The target was the putative HNH nuclease YajD from Enterococcus.

Target sequence: MSKPKRKCAVASCNVLIDYSEMYCMKHKQIKQEQAYVRNKHYNNTVRYSEKNKQYADFYNSREWKNKRKQILIRDNYICQPCLEEKGLIHEANMVHHKDELKDNWEKRLDEENLESVNTICHNKIDKKNRQNKKTK

Starting binder sequence: MSEEEKKYLVGYAAFIIEFGEKSESFKEFKENGEDRELYERLKSLAEELLESDPEEFLRSEKGEEFKDLIEEFEERYPLKMYELDYIFQVAAEL

Backbone model:
């Protein structure tokens, strides 16, 4: 038995192709190029949206860079959750906002809202904070 | 390409290397067979970017593929705020 064939999905195209394919070679290439252009426009819009630009600008600001250094020094460059919860000394490589920027912009530089974390421990903290917000 | 875009893409690559296997955003993506192949290609390109001159790599065919895969990945699996914060903090230190 021969393998089933189908018509290329482009309405004006009559090329027969393997049934597992959607487009002939020509139209597959055209669809790939169209998808590339469409996706590039979409991602430029999402990535540089006003909201994401605000966060990027904040993390590039002099005020943040100074505060980040102050918090790392305060915490002796040690991940605070790892130390407090597990008694482990891990190097901190990030400063975490306990109340996320999207939820409480006004506390973005408040020292009580900031702690030094290791990136793996930071992921666990974010889940914990979300659970605490839901219970309250 | 702007300097800001270059820094973001390098930060994204660092995020993939640092968090990829453990990221909640990537968990469902990695468990889908077709999306797993997309993720593995994205990770491979991220590793190559971090071993290369960023300006040169990002102008190459591989660099364009990397940007396309990020765009496709973000459409399906938007990064969480914590993950975006990491990327922006890494980018700001470049």
């Amino acid at each position: 038995m021969s393998k089933p064939k189908r018509k290329c999905a482009v309405a004006s195209c009559n090329v027969l192709i393997d049934y597992s394919e959607m487009y002939c070679m020509k139209h597959k290439q055209i669809k790939q190029e169209q998808a590339y252009v469409r996706n590039k426009h979409y991602n430029n819009t999402v990535r540089y949206s006003e909201k994401n630009k605000q966060y990027a600008d904040f993390y590039n600001s002099r005020e943040w860079k100074n505060k980040r250094k102050q918090i790392l020094i305060r915490d002796n460059y040690i991940c605070q959750p790892c130390l407090e919860e597990k008694g482990l000394i891990h190097e901190a490589n990030m400063v975490h906002h306990k109340d996320e920027l999207k939820d409480n912009w006004e506390k973005r530089l408040d020292e009580e809202n900031l702690e030094s974390v290791n990136t793996i421990c930071h992921n666990k903290i974010d889940k914990k904070n979300r659970q605490n917000k839901k219970t309250k | 390409m702007s300097e800001e875009e270059k820094k973001y893409l390098v930060g994204y690559a660092a995020f993939i290397i640092e968090f990829g296997e453990k990221s909640e955003s990537f968990k469902e993506f990695k468990e889908n067979g077709e999306d797993r192949e997309l993720y593995e290609r994205l990770k491979s390109l991220a590793e190559e970017l971090l071993e290369s001159d960023p300006e040169e790599f990002l102008r190459s065919e591989k660099g364009e593929e990397f940007k396309d895969l990020i765009e496709e990945f973000e459409e399906r699996y938007p990064l969480k705020m914590y993950e975006l914060d990491y990327i922006f903090q890494v980018a700001a230190e470049l």

All structures and outcomes below came from computation, not laboratory measurement.

## Variant 1: Lys22Ser and Glu24Tyr

Both mutations fell in a binder loop, where Lys22 had grazed target Ile120 and Glu24 had no lasting contact. The pair was predicted to help binding and became the template, the design on which further mutations were made. Ser22 hydrogen-bonded to target Asn123, Tyr24 found no steady partner, and binder Met81 gained packing against target Glu100. A short polar side chain may have suited position 22, but neither mutation was tested alone.

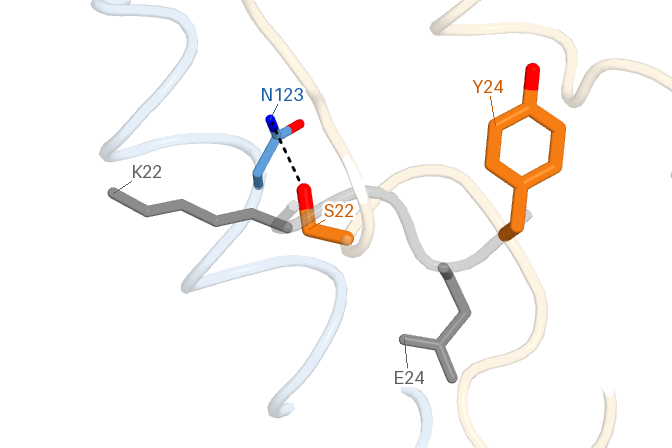
Lys22Ser and Glu24Tyr with target Asn123, showing old side chains in gray, new ones in orange and the target in blue. Dashes in these pictures mark polar contacts in a single prediction; the discussion ignores those that don't recur across predictions.

## Variant 2: Phe19Met and Gln89Glu

Binder loop residue Phe19 had rested on target Thr119 and Asn123. Gln89, in binder helix 5, had packed against target Tyr59 and Met94 and hydrogen-bonded to the Val95 backbone. The mutations seemed not to matter for predicted binding and were not kept. Met19 retained only Thr119, while Glu89 preserved the glutamine's contacts and added a salt bridge to target Arg68. Glutamate's similar shape probably let it fill the same site.

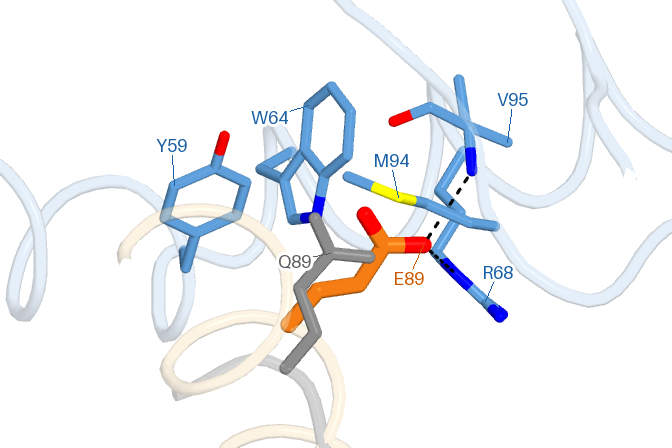
Gln89Glu with target Tyr59, Trp64, Arg68, Met94 and Val95.

## Variant 3: Glu4Trp and Phe19Ser

Glu4, in binder helix 1, had formed a salt bridge with target Arg47 and a hydrogen bond with Tyr48, while binder Phe19 lay against target Thr119 and Asn123. The computed verdict was an equivalent binder, and the template stood. Trp4 packed against target Ala56, Ser19 only brushed the phenylalanine's partners, and binder Gln89 gained a hydrogen bond to target Arg68. The lost contacts were perhaps minor, or offset by the new ones.

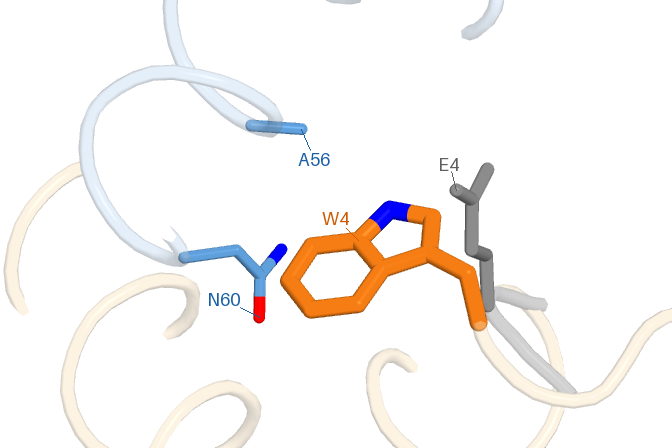
Glu4Trp with target Ala56 and Asn60, the old binder overlaid on the new pose.

## Variant 4: Glu71Met and Tyr82Phe

Glu71, in binder helix 4, had lightly touched target Arg38 and His41, and Tyr82, in binder helix 5, had packed against target His122. On evaluation, the pair helped predicted binding and entered the template. Met71 lay against target Tyr42, and Phe82 settled among target Met94, His96, Val117, Thr119 and His122. Losing the hydroxyl plausibly let the ring sit more closely on this partly nonpolar patch, although Met71 may also have contributed.

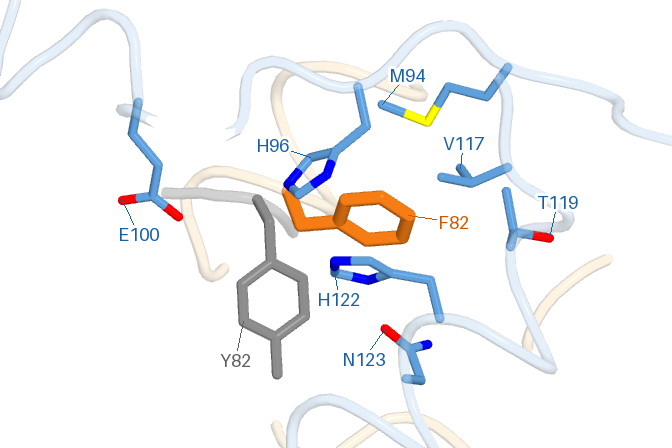
Tyr82Phe with target residues including Met94, His96, Val117, Thr119 and His122.

## Variant 5: Glu5Asp and Ala92His

Glu5, in binder helix 1, had skimmed target Arg47 and Tyr48. Ala92, in binder helix 5, had sat against target Tyr59 and Asn60, its backbone hydrogen-bonded to Lys65. The pair appeared to hurt predicted binding greatly and was dropped. His92 hydrogen-bonded to Asn60 but lost the Lys65 bond, Asp5 had no regular partner, and the binder shifted. The imidazole may have been too bulky for an alanine site, though its effect was not isolated.

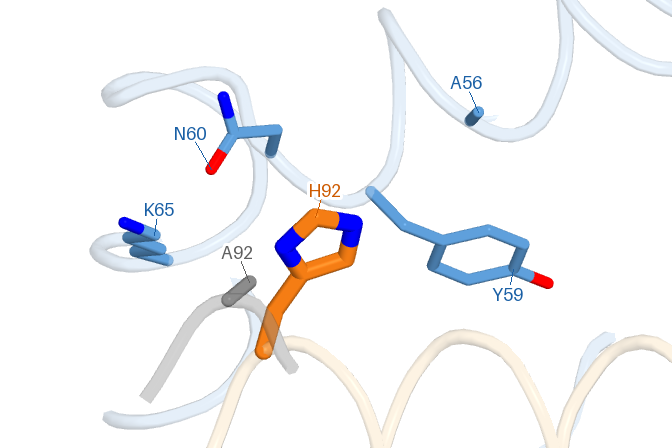
Ala92His with target Ala56, Tyr59, Asn60 and Lys65.

## Variant 6: Ser22Leu and Met81Lys

In this template, binder Ser22 had no persistent contact, whereas Met81 in helix 5 lay against target Tyr55, Glu100, Leu101 and Lys102. The prediction was a severely impaired binder, leaving the template unchanged. Leu22 reached target Ile120, but Lys81 kept only Glu100. A charged amine probably suited the nonpolar Tyr55 and Leu101 surfaces poorly, especially near another lysine, although Leu22 could have shared responsibility.

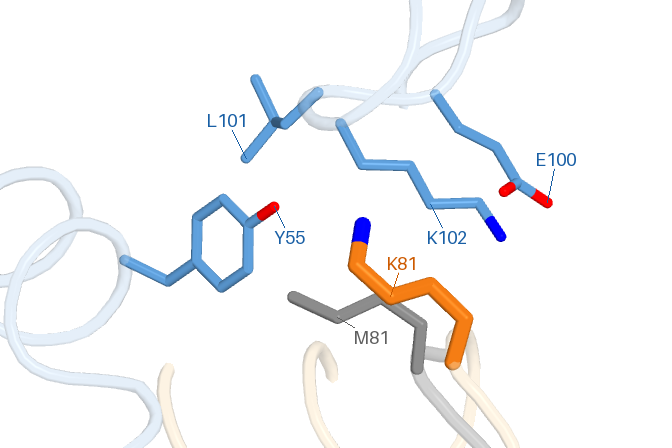
Met81Lys with target Tyr55, Glu100, Leu101 and Lys102.

## Variant 7: Glu72Asp and Phe88Val

Glu72, in binder helix 4, had just reached target Arg38, while Phe88, in binder helix 5, had covered target Asn52, Tyr55, Ala56 and Tyr59. Binding was modelled for the pair, which hurt it badly and was discarded. The binder could not be placed reliably, so its new contacts were unknown. The likelier cause was valine, which is too short to span the surface that the aromatic ring had covered.

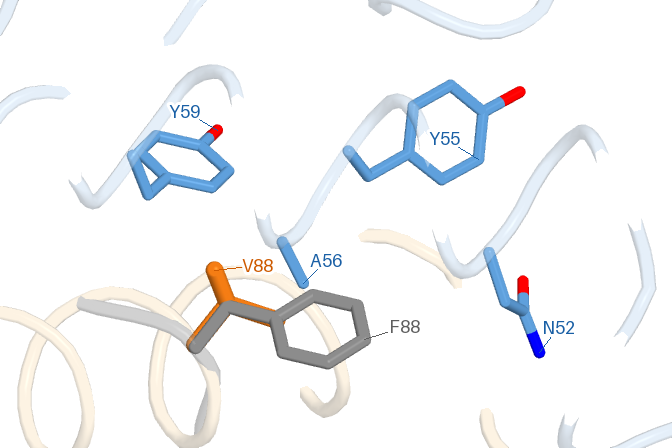
Phe88Val overlaid on the template's pose, with target Asn52, Tyr55, Ala56 and Tyr59.

## Variant 8: Glu72Asn

This mutation removed the charge of binder Glu72, at the edge of target Arg38. It seemed to make no difference to predicted binding and was not retained. Asn72 made no consistent contact. This tolerance suggested that Phe88Val had driven the preceding loss, although aspartate at position 72 was never tested alone.

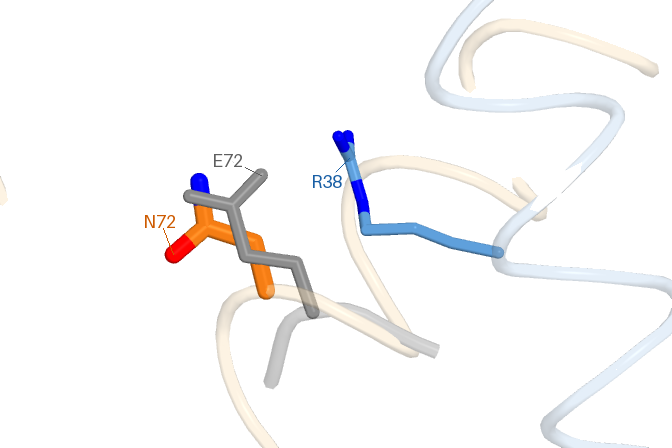
Glu72Asn with target Arg38.

## Variant 9: Phe82Asp

Binder Phe82 had occupied the patch formed by target Met94, His96, Val117, Thr119 and His122. The computed verdict was a greatly impaired binder, and phenylalanine stayed. Asp82 lost all that packing and lay near target Glu100. Both the missing nonpolar surface and repulsion between the carboxylates probably contributed.

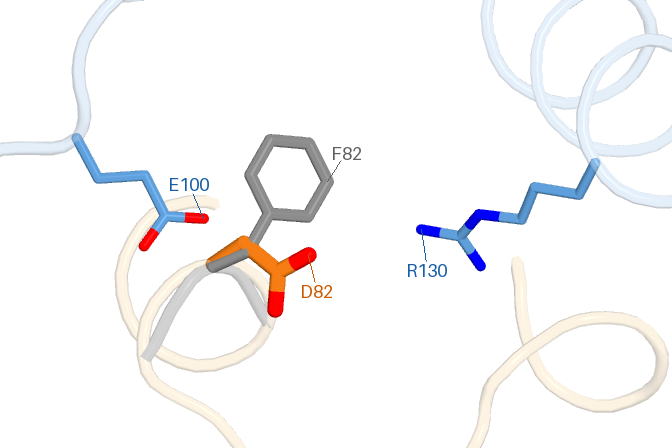
Phe82Asp with target Glu100 and Arg130, the old binder overlaid on the new pose.

## Variant 10: Asp85Val

Asp85, in binder helix 5, had both packed against and hydrogen-bonded to target Tyr59. On evaluation, the mutation sharply reduced predicted binding and was rejected. No dependable model of the complex emerged. Valine's side chain cannot form hydrogen bonds, so losing the link to Tyr59 was a plausible cause, and its branched shape may also have fitted poorly.

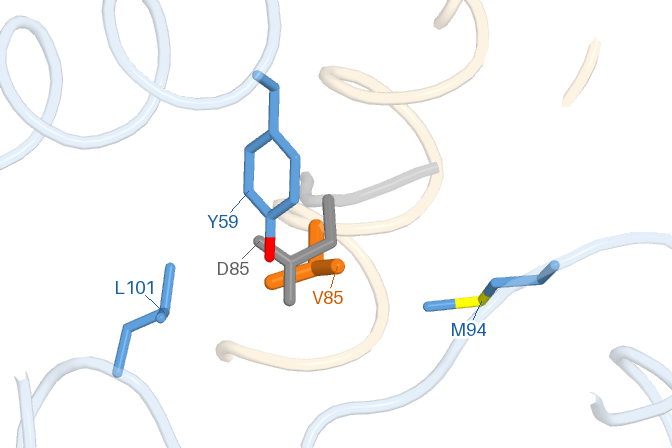
Asp85Val with target Tyr59, Met94 and Leu101.

## Variant 11: Glu18Tyr

Glu18, in binder helix 1, had hydrogen-bonded to target Asn93 and Thr119. The mutation appeared neutral for predicted binding, and the template stood. Tyr18 only grazed target Thr119 and Ile120, while binder Ser22 and Ser23 gained hydrogen bonds to target Asn123. The glutamate's bonds were apparently dispensable or replaceable.

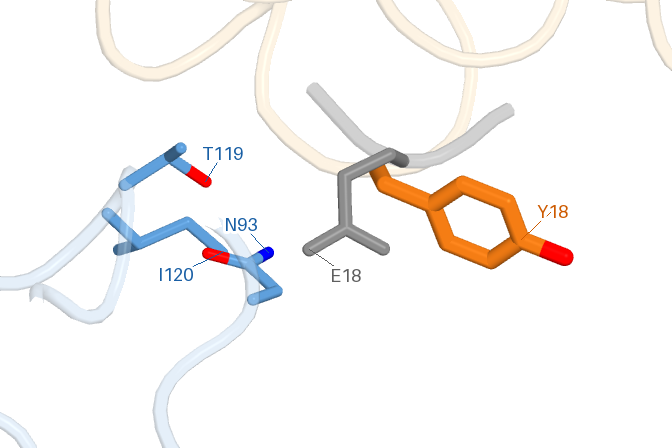
Glu18Tyr with target Asn93, Thr119 and Ile120.

## Variant 12: Leu84Asn and Gln89Ile

In binder helix 5, Leu84 had brushed target Asn52 and Tyr55. Binder Gln89 had contacted target Tyr59, Trp64 and Met94 and hydrogen-bonded to the Val95 backbone. The variant was predicted to be a far poorer binder and was set aside. Its position on the target was uncertain. Isoleucine could not supply the bond that glutamine and glutamate both made, which may explain the loss, but Asn84 might also have destabilized the helix.

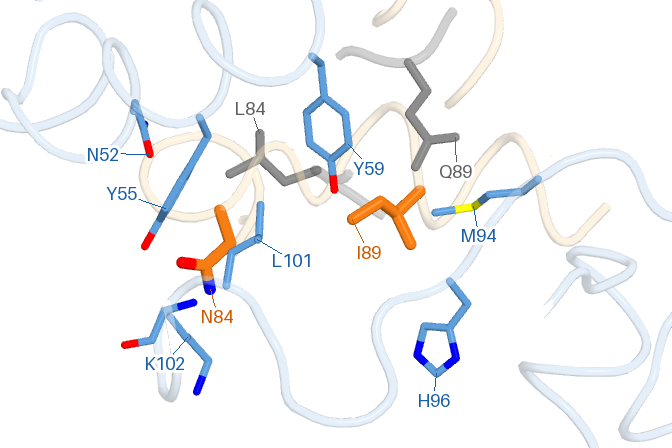
Gln89Ile and Leu84Asn overlaid on the template's pose, with target residues including Asn52, Tyr55, Tyr59 and Met94.

## Variant 13: Phe82Met

A flexible thioether replaced the binder ring seated on the target patch around Met94 and Val117. Binding was computed for this mutation, which hurt it and was not adopted. Met82 kept target Met94, His96, Thr119 and His122 but lost Val117. The penalty was smaller than with aspartate, suggesting that a nonpolar chain could partly replace the flat ring.

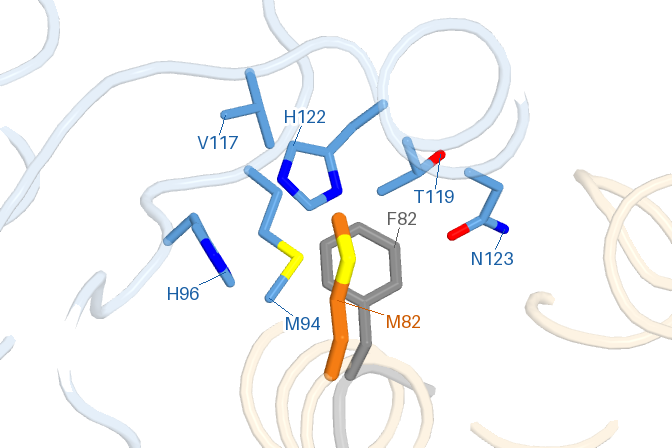
Phe82Met with target Met94, His96, Val117, Thr119, His122 and Asn123.

## Variant 14: Ser25Asp

Binder loop residue Ser25 had made no sustained contact with the target. The mutation seemed to help predicted binding and joined the template. Asp25 also lacked a partner, but binder Ser22 and Ser23 gained hydrogen bonds to target Asn123, and the Ser22 backbone bonded to target Lys127. Binder Tyr24 and Lys27 both left Lys127, the latter removing a like-charge pairing. The aspartate may have acted by reshaping the loop, though similar changes accompanied Glu18Tyr without benefit, so the contacts did not fully explain the gain.

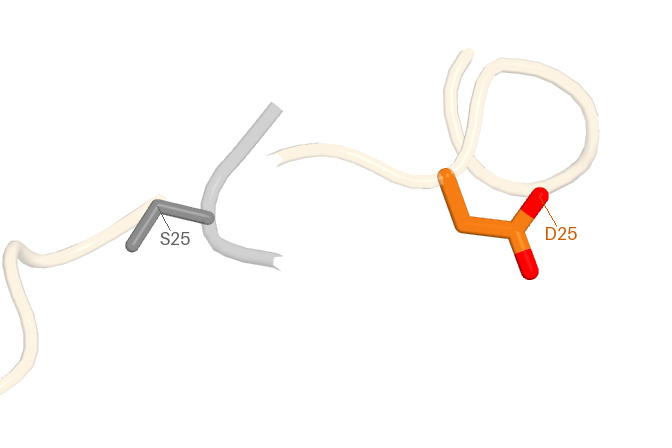
Ser25Asp, the old binder overlaid on the new pose, with no target residue close enough to draw.

## Variant 15: Lys67Thr and Glu93Asp

Lys67, in binder helix 4, had no stable partner, and Glu93, in binder helix 5, had skimmed target Lys65. The modelled verdict was an equivalent binder, and neither mutation was kept. Thr67 lightly touched target Arg47, as Asp93 did target Lys65 and Arg68. The binder shifted, and its Glu72 formed a salt bridge with target Arg38. Both mutated sites appeared peripheral.

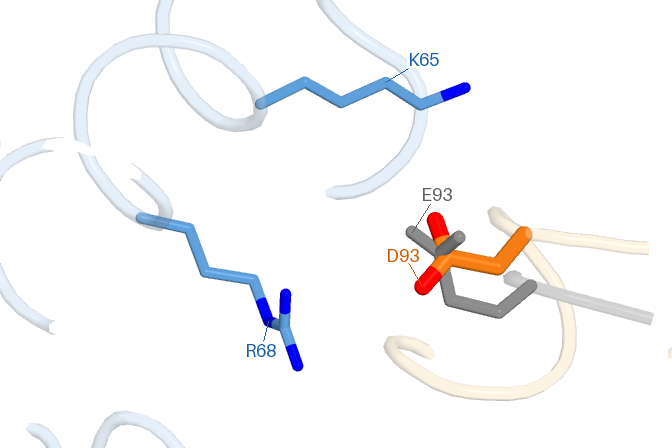
Glu93Asp with target Lys65 and Arg68.

## Variant 16: Glu5Ile and Glu18His

In binder helix 1, Glu5 had grazed target Asn39, and binder Glu18 had hydrogen-bonded to target Asn93. On evaluation, the pair neither helped nor hurt predicted binding, and the template remained. Ile5 packed against target Asn43, while His18 gave up the hydrogen bond and just reached target Ile120. Neither glutamate appeared essential.

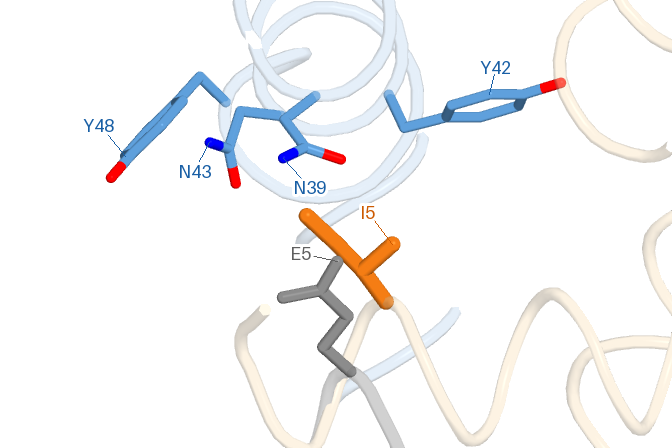
Glu5Ile with target Asn39, Tyr42, Asn43 and Tyr48.

## Variant 17: Phe82Val

A small branched side chain replaced binder Phe82, which had spanned target Met94, His96, Val117, Thr119 and His122. The mutation appeared to damage predicted binding severely and was dropped. Val82 reached only Met94. Together with the milder loss for methionine, this suggested that the site required size as well as nonpolar character.

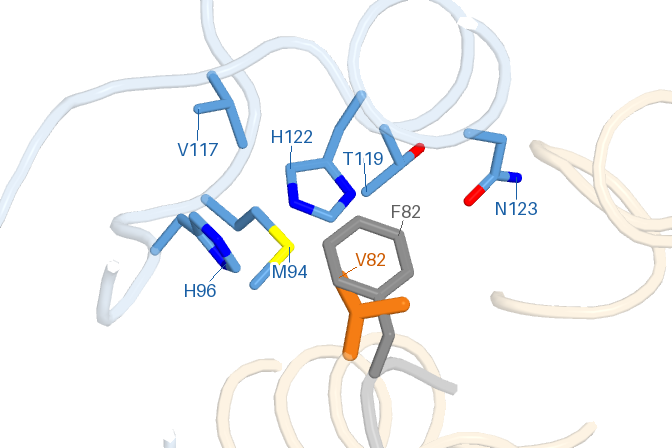
Phe82Val with target Met94, His96, Val117, Thr119, His122 and Asn123.

## Final design and target preferences

The best design carried Lys22Ser, Glu24Tyr, Ser25Asp, Glu71Met and Tyr82Phe. It was predicted to bind far better than the starting binder, with a confidently modelled interface.

Final binder sequence: MSEEEKKYLVGYAAFIIEFGESSYDFKEFKENGEDRELYERLKSLAEELLESDPEEFLRSEKGEEFKDLIMEFEERYPLKMFELDYIFQVAAEL

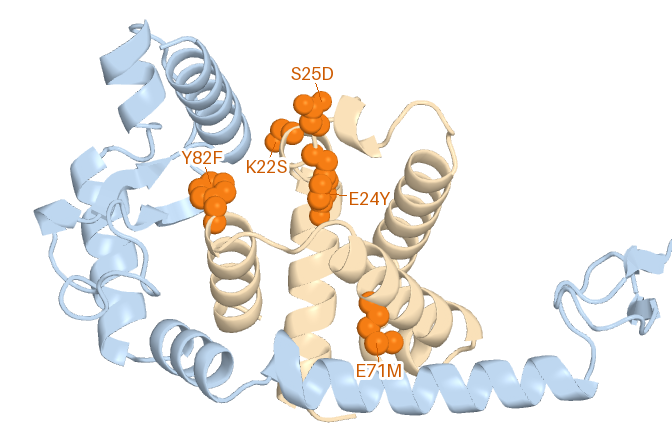
The final complex, with the target in pale blue, the binder in pale orange and side chains that differ from the start as orange spheres.

The predictions favored an interface carried by binder helix 5. Single mutations supported phenylalanine at position 82, on the target patch around Met94 and Val117, and aspartate at 85, hydrogen-bonded to target Tyr59. Paired mutations pointed less firmly to a long nonpolar residue at binder position 81, an aromatic ring at 88, glutamine or glutamate at 89 to reach the target Val95 backbone, and a small residue at 92. In the binder loop, the predictions favored Asp25, with Ser22 and Ser23 bonded to target Asn123.

Binder positions 4, 18, 19, 67, 72 and 93 each tolerated a substitution without predicted gain. The changes to avoid were smaller or charged side chains at 82 and valine at 85, and probably also lysine at 81, a short side chain at 88, a nonpolar one at 89 and bulk at 92.